# Antibody Fv binding to a DUF3224 domain-containing protein

A loop glutamate sits at the centre of the binding site on this DUF3224 domain-containing protein from Verrucomicrobiota, within reach of the antibody's CDR-H1 and CDR-H3. All structures and binding effects here are predicted by a model, and none is an experimental finding.

Target: MNIDLSNPDGQGIFAITAIQHKGQVMTAHMEGKVEGYGLVRLTHDYEHISNVGHDGRSGGTVSGTAEAILDNGGVVSTPHMGTFTRDGGKMTVYFTDYVTNGDFNFVRFEVDLISKSSNVSFWSLK

Starting Fv: VH: EVQLVESGGGLVQPGGSLRLSCAASGFTISKKMMSWVRQAPGKGLEWVATIISKTGVTYYLDSVKGRFTISRDSSKNTLYLQMNSLRAEDTAVYYCAPLGYSPRNYWGQGTLVTVSS VL: DIQMTQSPSSLSASVGDRVTITCKASQNIDGYLAWYQQKPGKAPKTLIYLASQLATGVPSRFSGSGSGTDFTLTISSLQPEDFATYFCLQYYSQPSTFGQGTKVEIK

The predicted pose of the binder on its target:
């Protein structure tokens, strides 16, 4: 199994519906349609390793959960664990998930904090 | 390299049947939301049917509902369109595609279906 | 069902011109819009997905913008090979729907 980053197995768009800050953690709530998974709602906690990098960049860890309402009305959920980089209002996030339907995915988010949106791509790992 | 190859088109009389195939390589077809799109001579693109990757739920253009069936065979990595009770207005080039959810060109060359007496 | 209205239905332009094609949805489709190019006798080719993302290998003179109901495809400097018909597609909800197309002719 090879991951071709130019050829995701599915994609979607999330709207950021809320952001909260507590210390070094930014919590973001998102919702949107994701190919194959229908309507998805998620919460991500972004914990920064440092406040400022030597060139004004930052990054850290992401954790969270997501729930999807499938096209047949079924519900699945998953934990999210990974890392991110941040350059101003833009973040690149990589994580994996294990979905309650048995799916196992590698996931990339491209987050724009200013426009309050995130593009998602995923690759099936099994 | 991603490739889609449609086949099974041909000349058929009204009321007849055809089964179109779309063989995929370079990706797993059951992981994608897959659609059939048709184009009548000199006309625009028209969506025909979709199958949802995770659930297998299907959707159809109203004018083909009850006559056409979209399906897939994961062991052959192939999408199908069973077309029954064909009408002259079904004459078109038929394409398969994962419509809108891909950064790459997932369009084959299509297969021509001609319905005439 | 969501209706997609493209304008103009056709246009003529010179090499080097900035060309703008619009697509309007009858209801909100967020960013679930794609643009396709089709040359005579050929299969469609994906240009833009998710409203603004360039597909692999598409020249940077193409760009997409918009969200909600109003979307735009822009060719910043028209080239002779850009003679084609352009279609938008919403894939926010099923049934997916195409716009009627815009034919671009090079003078």
């Amino acid at each position: 199994m090879n991951i071709d980053l130019s050829n995701p197995d599915g994609q979607g768009i999330f709207a950021i519906t809320a952001i909260q800050h507590k210390g070094q953690v930014m919590t973001a709530h998102m919702e949107g349609k994701v190919e194959g998974y229908g309507l998805v709602r998620l919460t991500h906690d972004y914990e920064h390793i440092s406040n400022v990098g030597h060139d004004g960049r930052s990054g850290g860890t992401v954790s969270g959960t997501a729930e999807a309402i499938l096209d047949n009305g079924g519900v699945v959920s998953t934990p999210h664990m990974g890392t991110f980089t941040r350059d101003g209002g833009k973040m690149t996030v990589y994580f994996t998930d294990y979905v309650t339907n048995g799916d196992f995915n590698f996931v990339r988010f491209e987050v724009d904090l200013i426009s309050k949106s995130s593009n998602v791509s995923f690759w099936s790992l099994k | 390299e991603v490739q889609l190859v449609e086949s099974g088109g041909g000349l058929v009389q009204p009321g007849g049947s055809l089964r179109l195939s779309c063989a995929a390589s370079g990706f797993t077809i059951s992981k994608k939301m897959m659609s059939w799109v048709r184009q009548a001579p000199g006309k625009g693109l028209e969506w025909v049917a979709t199958i949802i990757s995770k659930t297998g739920v299907t959707y159809y253009l109203d004018s083909v509902k009850g006559r056409f069936t979209i399906s897939r065979d994961s062991s052959k990595n192939t999408l199908y369109l069973q077309m029954n009770s064909l009408r002259a207005e079904d004459t078109a080039v038929y394409y398969c595609a994962p419509l809108g959810y891909s950064p790459r060109n997932y369009w084959g060359q299509g297969t021509l279906v001609t319905v005439s007496s | 069902d969501i209706q997609m209205t493209q304008s103009p239905s056709s246009l003529s332009a010179s090499v080097g011109d900035r060309v703008t094609i619009t697509c309007k949805a009858s209801q909100n489709i967020d960013g679930y819009l794609a643009w396709y190019q089709q040359k005579p006798g050929k299969a469609p080719k994906t240009l833009i997905y998710l409203a603004s993302q360039l597909a692999t290998g598409v020249p940077s003179r193409f760009s997409g913008s918009g969200s909600g109901t109003d979307f735009t495809l822009t060719i910043s400097s028209l080239q002779p090979e850009d003679f084609a018909t352009y279609f938008c597609l919403q894939y926010y909800s099923q049934p997916s729907t195409f716009g009627q197309g815009t034919k671009v002719e090079i003078k």

H: and L: mark the binder's heavy and light chains, and unprefixed residues belong to the target. Numbering is sequential along each chain. Each mutant is made from, and compared with, the best design so far, called the parent.

1. H:K31N + H:M33F + H:R104M + L:L50M. H:Lys31 rests on Asp9 and Ser124, H:Met33 on Glu35 and L:Leu50 on Ile13, while H:Arg104 pairs with Asp4. This variant is predicted to bind much less strongly. No reliable pose emerges, so the contacts cannot explain the loss.

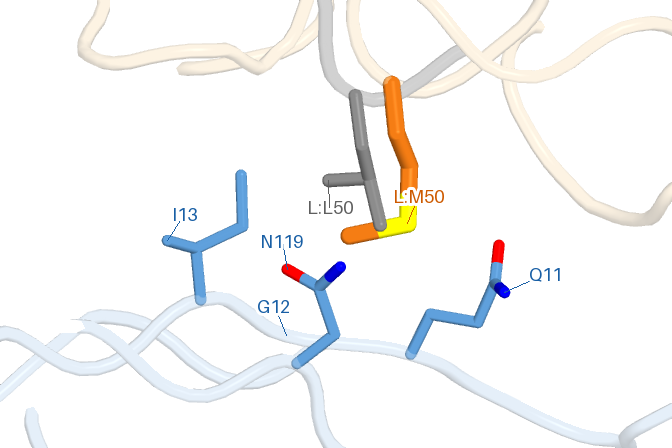
L:L50M near Gln11, Gly12, Ile13 and Asn119, with the old side chain gray, the new one orange and target residues blue. Only one of the repeated predictions is pictured each time, with dashes for its possible hydrogen bonds; the description keeps to bonds found in a majority of the models.

2. H:M33D. The methionine lies against Glu35 and hydrogen-bonds to it through the backbone. Carrying H:M33D, the binder forms a stronger predicted interaction and becomes the parent. Aspartate keeps these contacts despite the like charge. H:Lys31 now forms a salt bridge with Asp9, H:Lys32 pairs with Glu35, and H:Ile52 reaches Gly36. The shorter side chain may let the loops settle closer.

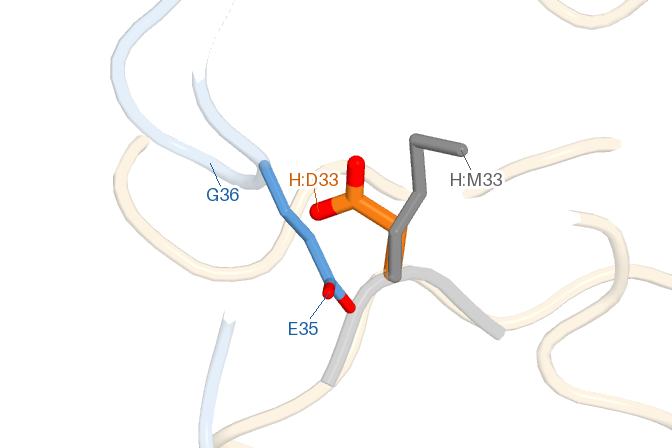
H:M33D beside Glu35 and Gly36.

3. H:I52W + H:Y59E. In CDR-H2, H:Ile52 touches Gly36 and Asp71, and H:Tyr59 hydrogen-bonds to Asp71. Once these mutations are made, the modelled grip is far looser. Tryptophan touches only Asp71, glutamate makes no lasting contact, and the CDR-H1 salt bridges disappear. Added bulk and an acid near Asp71 are both plausible causes.

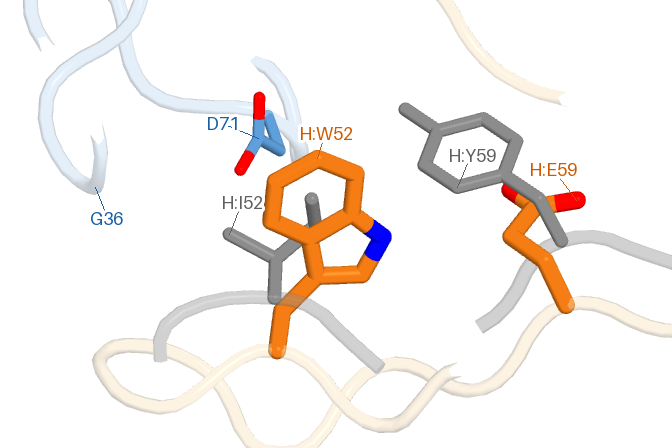
H:I52W + H:Y59E with Gly36 and Asp71.

4. H:D33G + H:T55Y + H:R104T + L:Y49K. H:Asp33 holds Glu35, H:Thr55 lies on Leu70 and Asn72, H:Arg104 engages Asp4, Ser6 and Asn7, and framework L:Tyr49 grazes Gln11. The set is expected to weaken binding greatly. H:Tyr55 bonds to Asn101 and L:Lys49 to Gln11, but H:Gly33 lets go and H:Thr104 only brushes Asn7. The lost contacts, which include the CDR-H1 salt bridges, seem to outweigh the gains.

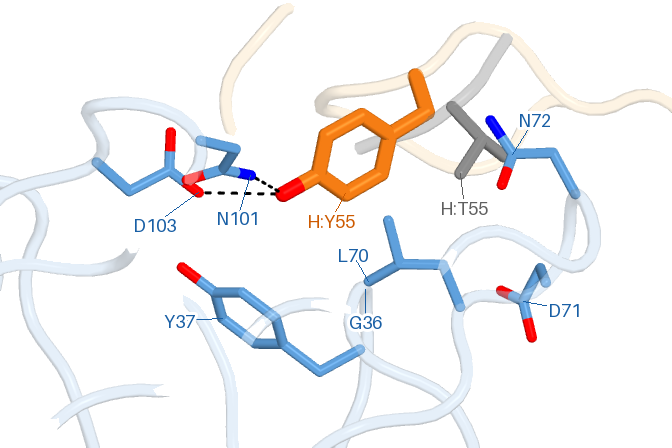
H:T55Y among Gly36, Tyr37, Leu70, Asp71, Asn72 and Asn101.

5. H:K32N + H:T55L + L:L50E + L:Y92V. H:Lys32 pairs with Glu35, H:Thr55 touches Leu70 and Asn72, L:Leu50 covers Gln11 and Ile13, and L:Tyr92 holds Lys33. Under these mutations, predicted binding is far worse. The pose is too uncertain to show why.

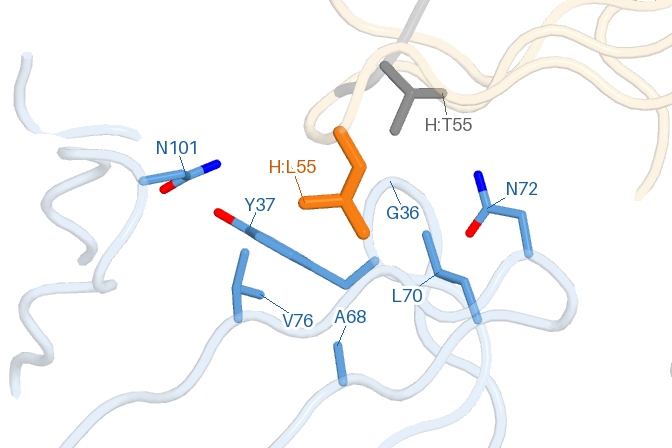
H:T55L near Tyr37, Leu70, Asn72 and Val76.

6. H:K32Y + H:I52V + H:Y101S + H:R104N. H:Lys32 pairs with Glu35, H:Ile52 spans Gly36 and Asp71, H:Tyr101 lies on Gln11 and Glu35, and H:Arg104 meets Asp4, Ser6 and Asn7. The variant is expected to bind far less strongly. H:Ser101 hydrogen-bonds to Glu35, but H:Tyr32 rests on Asp9, H:Val52 misses Gly36, and H:Asn104 keeps only Asn7. Removing positive charges from this acidic surface may contribute.

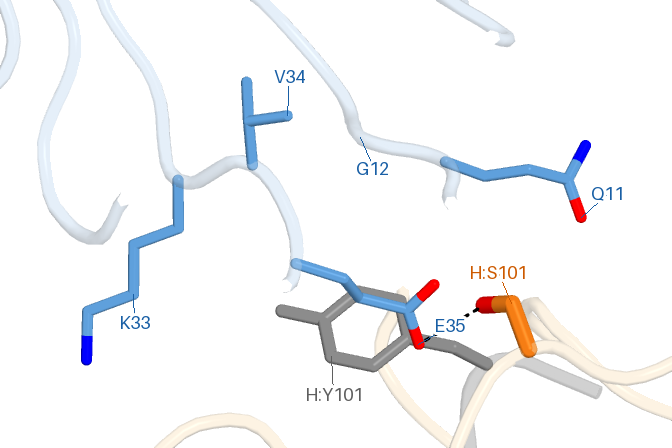
H:Y101S beside Gln11, Gly12 and Glu35.

7. H:I52H. The isoleucine sits against Gly36 and Asp71. With histidine there, the computed interaction is much weaker than the parent's. The ring gains a hydrogen bond to Asp71 but leaves Gly36, while H:Lys32 loses Glu35 and H:Lys54 loses Phe122. A ring apparently fits poorly here, even with a suitable partner.

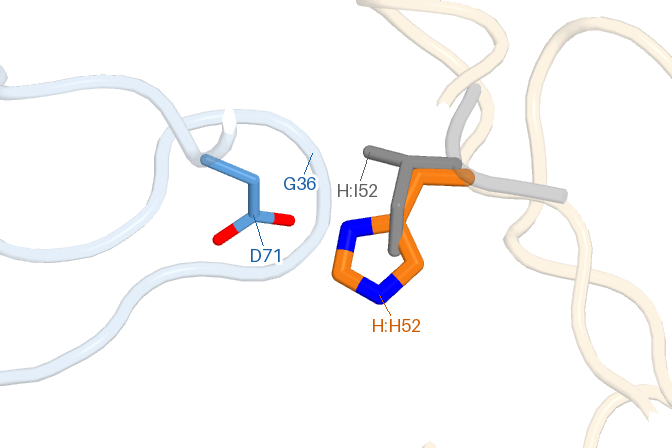
H:I52H with Gly36 and Asp71.

8. H:K31Y + L:Y49S. H:Lys31 pairs with Asp9 and touches Ser124, and L:Tyr49 just reaches Gln11. Once both are replaced, the binder is expected to grip more loosely. H:Tyr31 spreads over Asp9, Ser124 and Lys126, and L:Ser49 makes no stable contact. Glu35 gains a bond from H:Tyr101 but loses those from H:Lys32 and H:Asp33. The wider packing seems not to repay the lost charge pairs.

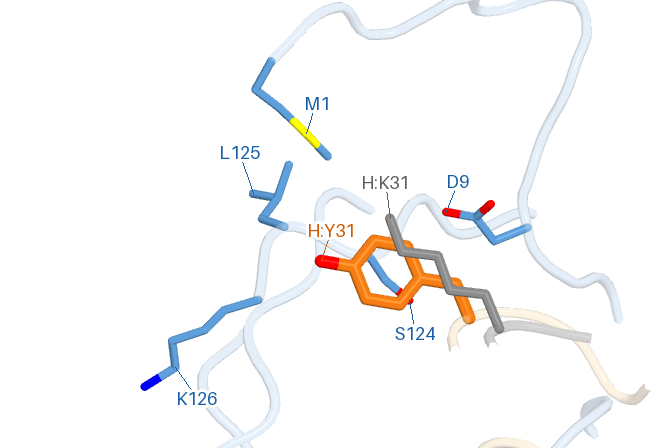
H:K31Y near Asp9, Ser124 and Lys126.

9. H:K31R. The lysine again starts out paired with Asp9 and touching Ser124. H:K31R is expected to leave binding about as is, and the parent stays. Arginine keeps these contacts and adds a hydrogen bond to the Lys126 backbone. Either long, positive side chain appears to serve.

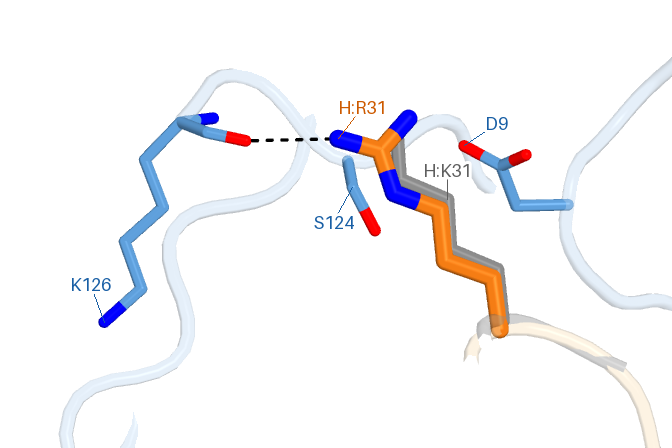
H:K31R with Asp9, Ser124 and Lys126.

10. H:D33H + L:Y92E. H:Asp33 and L:Tyr92 rest on Glu35 and Lys33 respectively, each with a backbone hydrogen bond. Under this pair, modelled binding is much worse. H:His33 bonds to the Gly36 backbone and L:Glu92 forms a salt bridge with Lys33, but H:Lys32 releases Glu35. The histidine may crowd the loop, though neither mutation is tested alone.

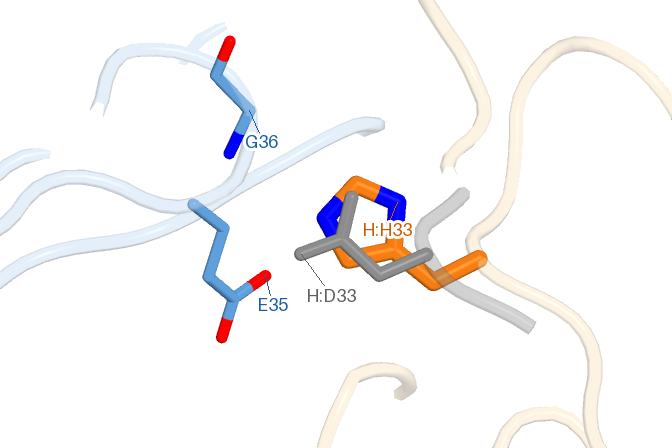
H:D33H beside Glu35 and Gly36.

11. H:I52Y + H:Y59E + H:Y101W + L:Y92N. H:Ile52 touches Gly36 and Asp71, H:Tyr59 bonds to Asp71, H:Tyr101 covers Gln11 and Glu35, and L:Tyr92 holds Lys33. This mutant is computed to bind much less strongly. H:Trp101 and L:Asn92 keep their partners, but H:Tyr52 misses Gly36 and H:Glu59 disengages. The resemblance to mutant 3 suggests the CDR-H2 changes are involved.

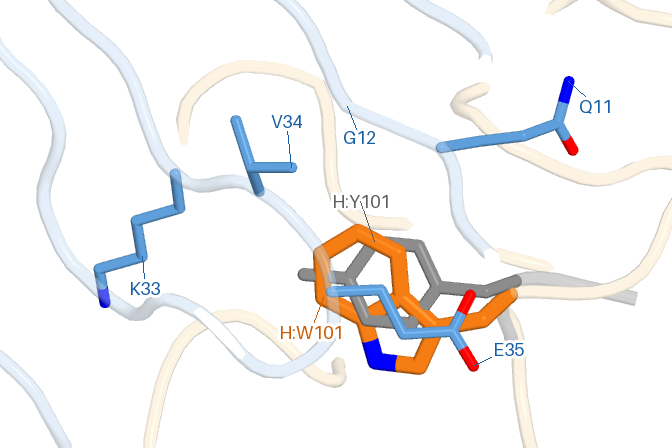
H:Y101W near Gln11, Gly12 and Glu35.

12. H:K32R + H:I52K + H:K54N + H:Y101T. H:Lys32 and H:Tyr101 meet Glu35, and H:Ile52 spans Gly36 and Asp71. H:Lys54 lies along Gly36, Tyr37 and Phe122 and pairs with Asp103. Carrying these mutations, the binder forms a weaker predicted interaction. H:Arg32 turns to Asp9, H:Lys52 touches only Asp71, and H:Asn54 just bonds to the Gly36 backbone. New hydrogen bonds from H:Thr101 to Gln11 and Glu35 apparently cannot offset the lost packing and salt bridges.

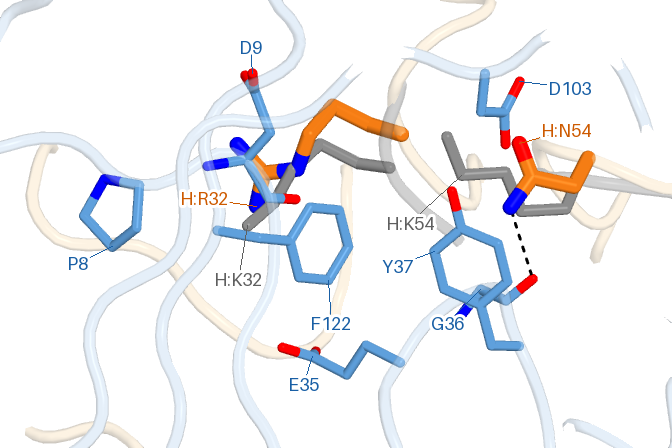
H:K54N + H:K32R with Asp9, Glu35, Gly36, Tyr37, Asp103 and Phe122.

13. H:Y101E. This CDR-H3 tyrosine lies across Gln11 and Glu35. Once H:Y101E is made, the computed grip is far looser. The packing vanishes, the new acid sits close to Glu35, and H:Lys32 and H:Asp33 lose their bonds to that residue. Repulsion and loss of the ring probably both contribute.

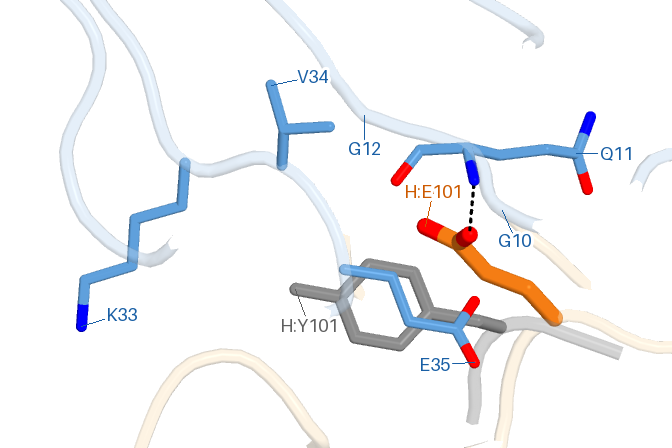
H:Y101E near Gln11, Gly12 and Glu35.

14. H:S53D. The CDR-H2 serine only skims Gly36. H:S53D is expected to weaken binding sharply. Aspartate touches just as lightly, so its own contacts explain little, yet CDR-H1 loses its bonds to Glu35 and H:Ile52 leaves Gly36. Extra size or charge may displace the neighbouring loops.

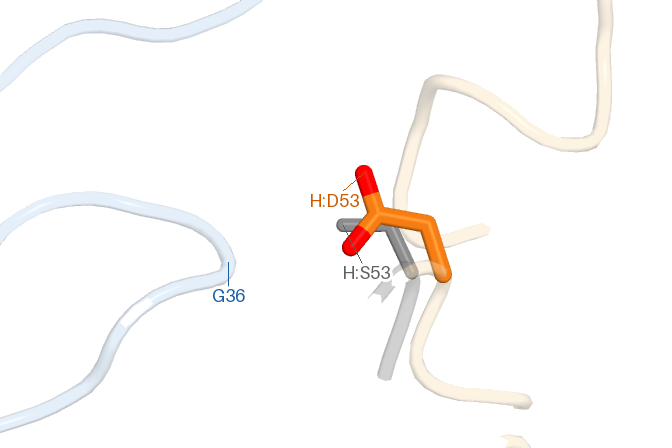
H:S53D beside Gly36.

15. H:I52N + L:Q53K. H:Ile52 lies on Gly36 and Asp71, and L:Gln53 in CDR-L2 grazes Asn119. Under these mutations, predicted binding is better, and the mutant becomes the parent. H:Asn52 keeps the packing and hydrogen-bonds to Asp71, as H:Thr55 now does too. L:Lys53 pairs with Glu110 and rests on Asn119, although H:Lys31 loses its salt bridge. Asparagine seems to offer a donor without bulk, but the gain could come from either mutation.

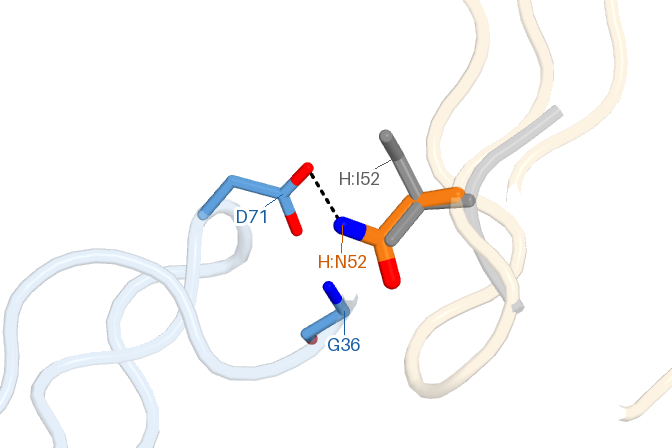
H:I52N with Gly36 and Asp71.

16. H:V57A + H:Y106G + L:Y92H + L:S93G. H:Val57 rests on Asp71 and Asn72, H:Tyr106 bonds to Asn7, L:Tyr92 holds Lys33, and L:Ser93 brushes it. The variant is predicted to bind less strongly. L:His92 preserves the tyrosine's contacts, but H:Ala57 scarcely reaches Asp71 and neither glycine engages the target. Trimming these outer contacts is the likely cost.

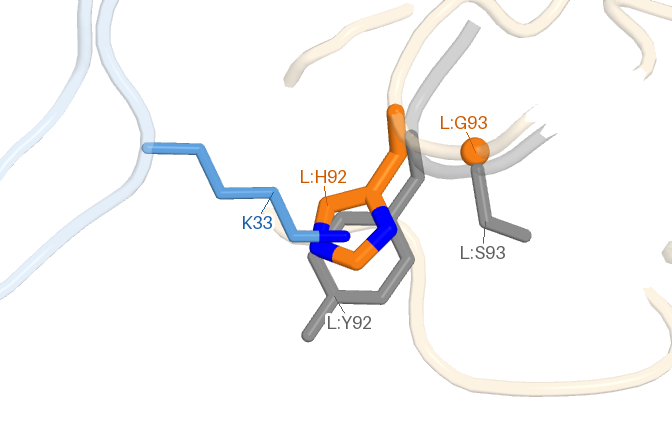
L:Y92H + L:S93G beside Lys33.

17. H:D33N + L:Y32N + L:Y91F + L:Y92D. H:Asp33 holds Glu35 despite their like charges, L:Tyr32 bonds to the Ile13 and Lys33 backbones, L:Tyr91 has no lasting contact, and L:Tyr92 holds Lys33. Carrying these mutations, the binder forms a stronger predicted interaction, and all are kept. H:Asn33 retains Glu35 without the repulsion, L:Asp92 adds a salt bridge to Lys33, and H:Lys31 pairs with Asp9 again. L:Asn32 makes only faint contact and L:Phe91 none, while H:Tyr101 and L:Leu50 reach Gly12. Better charge matching may explain the gain, though no mutation is isolated.

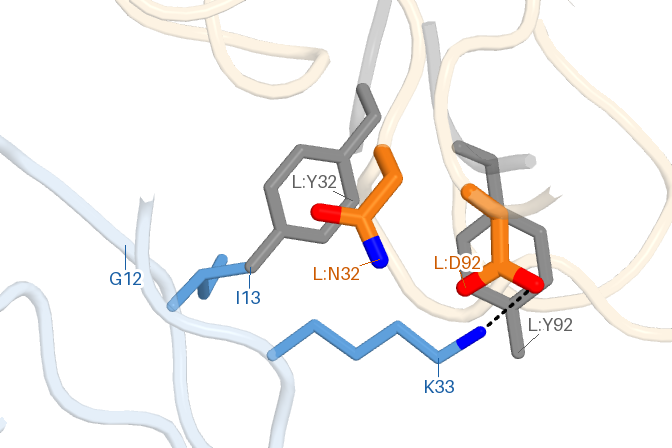
L:Y32N + L:Y92D with Gly12, Ile13 and Lys33.

Mutant 17 is the best design overall, with a confidently modelled interface and far better predicted binding than the start. It differs from the start by H:M33N + H:I52N + L:Y32N + L:Q53K + L:Y91F + L:Y92D.

Final Fv: VH: EVQLVESGGGLVQPGGSLRLSCAASGFTISKKNMSWVRQAPGKGLEWVATINSKTGVTYYLDSVKGRFTISRDSSKNTLYLQMNSLRAEDTAVYYCAPLGYSPRNYWGQGTLVTVSS VL: DIQMTQSPSSLSASVGDRVTITCKASQNIDGNLAWYQQKPGKAPKTLIYLASKLATGVPSRFSGSGSGTDFTLTISSLQPEDFATYFCLQFDSQPSTFGQGTKVEIK

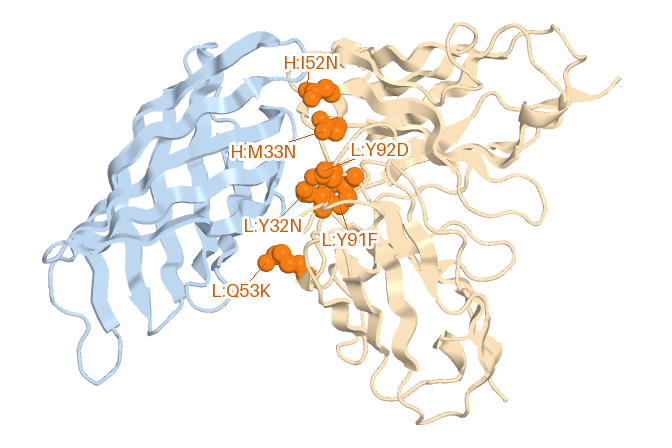
The final complex, with the target pale blue, the binder pale orange and side chains that differ from the start as orange spheres.

## What the target wants

The predictions favor a close fit around Glu35, Gly36 and Asp71. This means a compact polar residue at H:33, an uncharged ring such as tyrosine at H:101, and asparagine at H:52, where it bonds to Asp71 without giving up Gly36. H:Thr55, H:Val57 and H:Tyr59 complete the hold on the Asp71 loop.

Around this centre, the favored design matches charges: lysine or arginine at H:31 for Asp9, lysine at H:54 for Asp103, lysine at L:53 for Glu110, and aspartate at L:92 for Lys33. It also keeps H:Lys32, H:Pro103, H:Arg104 and H:Tyr106 against the Ser6 to Pro8 loop, and L:Leu50 on Gly12 and Ile13. Most of these preferences rest on combined mutations or retained contacts.

The clearest things to avoid, each predicted from a single mutation, are histidine at H:52, aspartate at H:53 and glutamate at H:101. Combined mutants also cast doubt on larger rings at H:52, rings or glycine at H:33, and glutamate at H:59. A new hydrogen bond is predicted to be a poor trade when it comes with a looser fit around Glu35 and Gly36.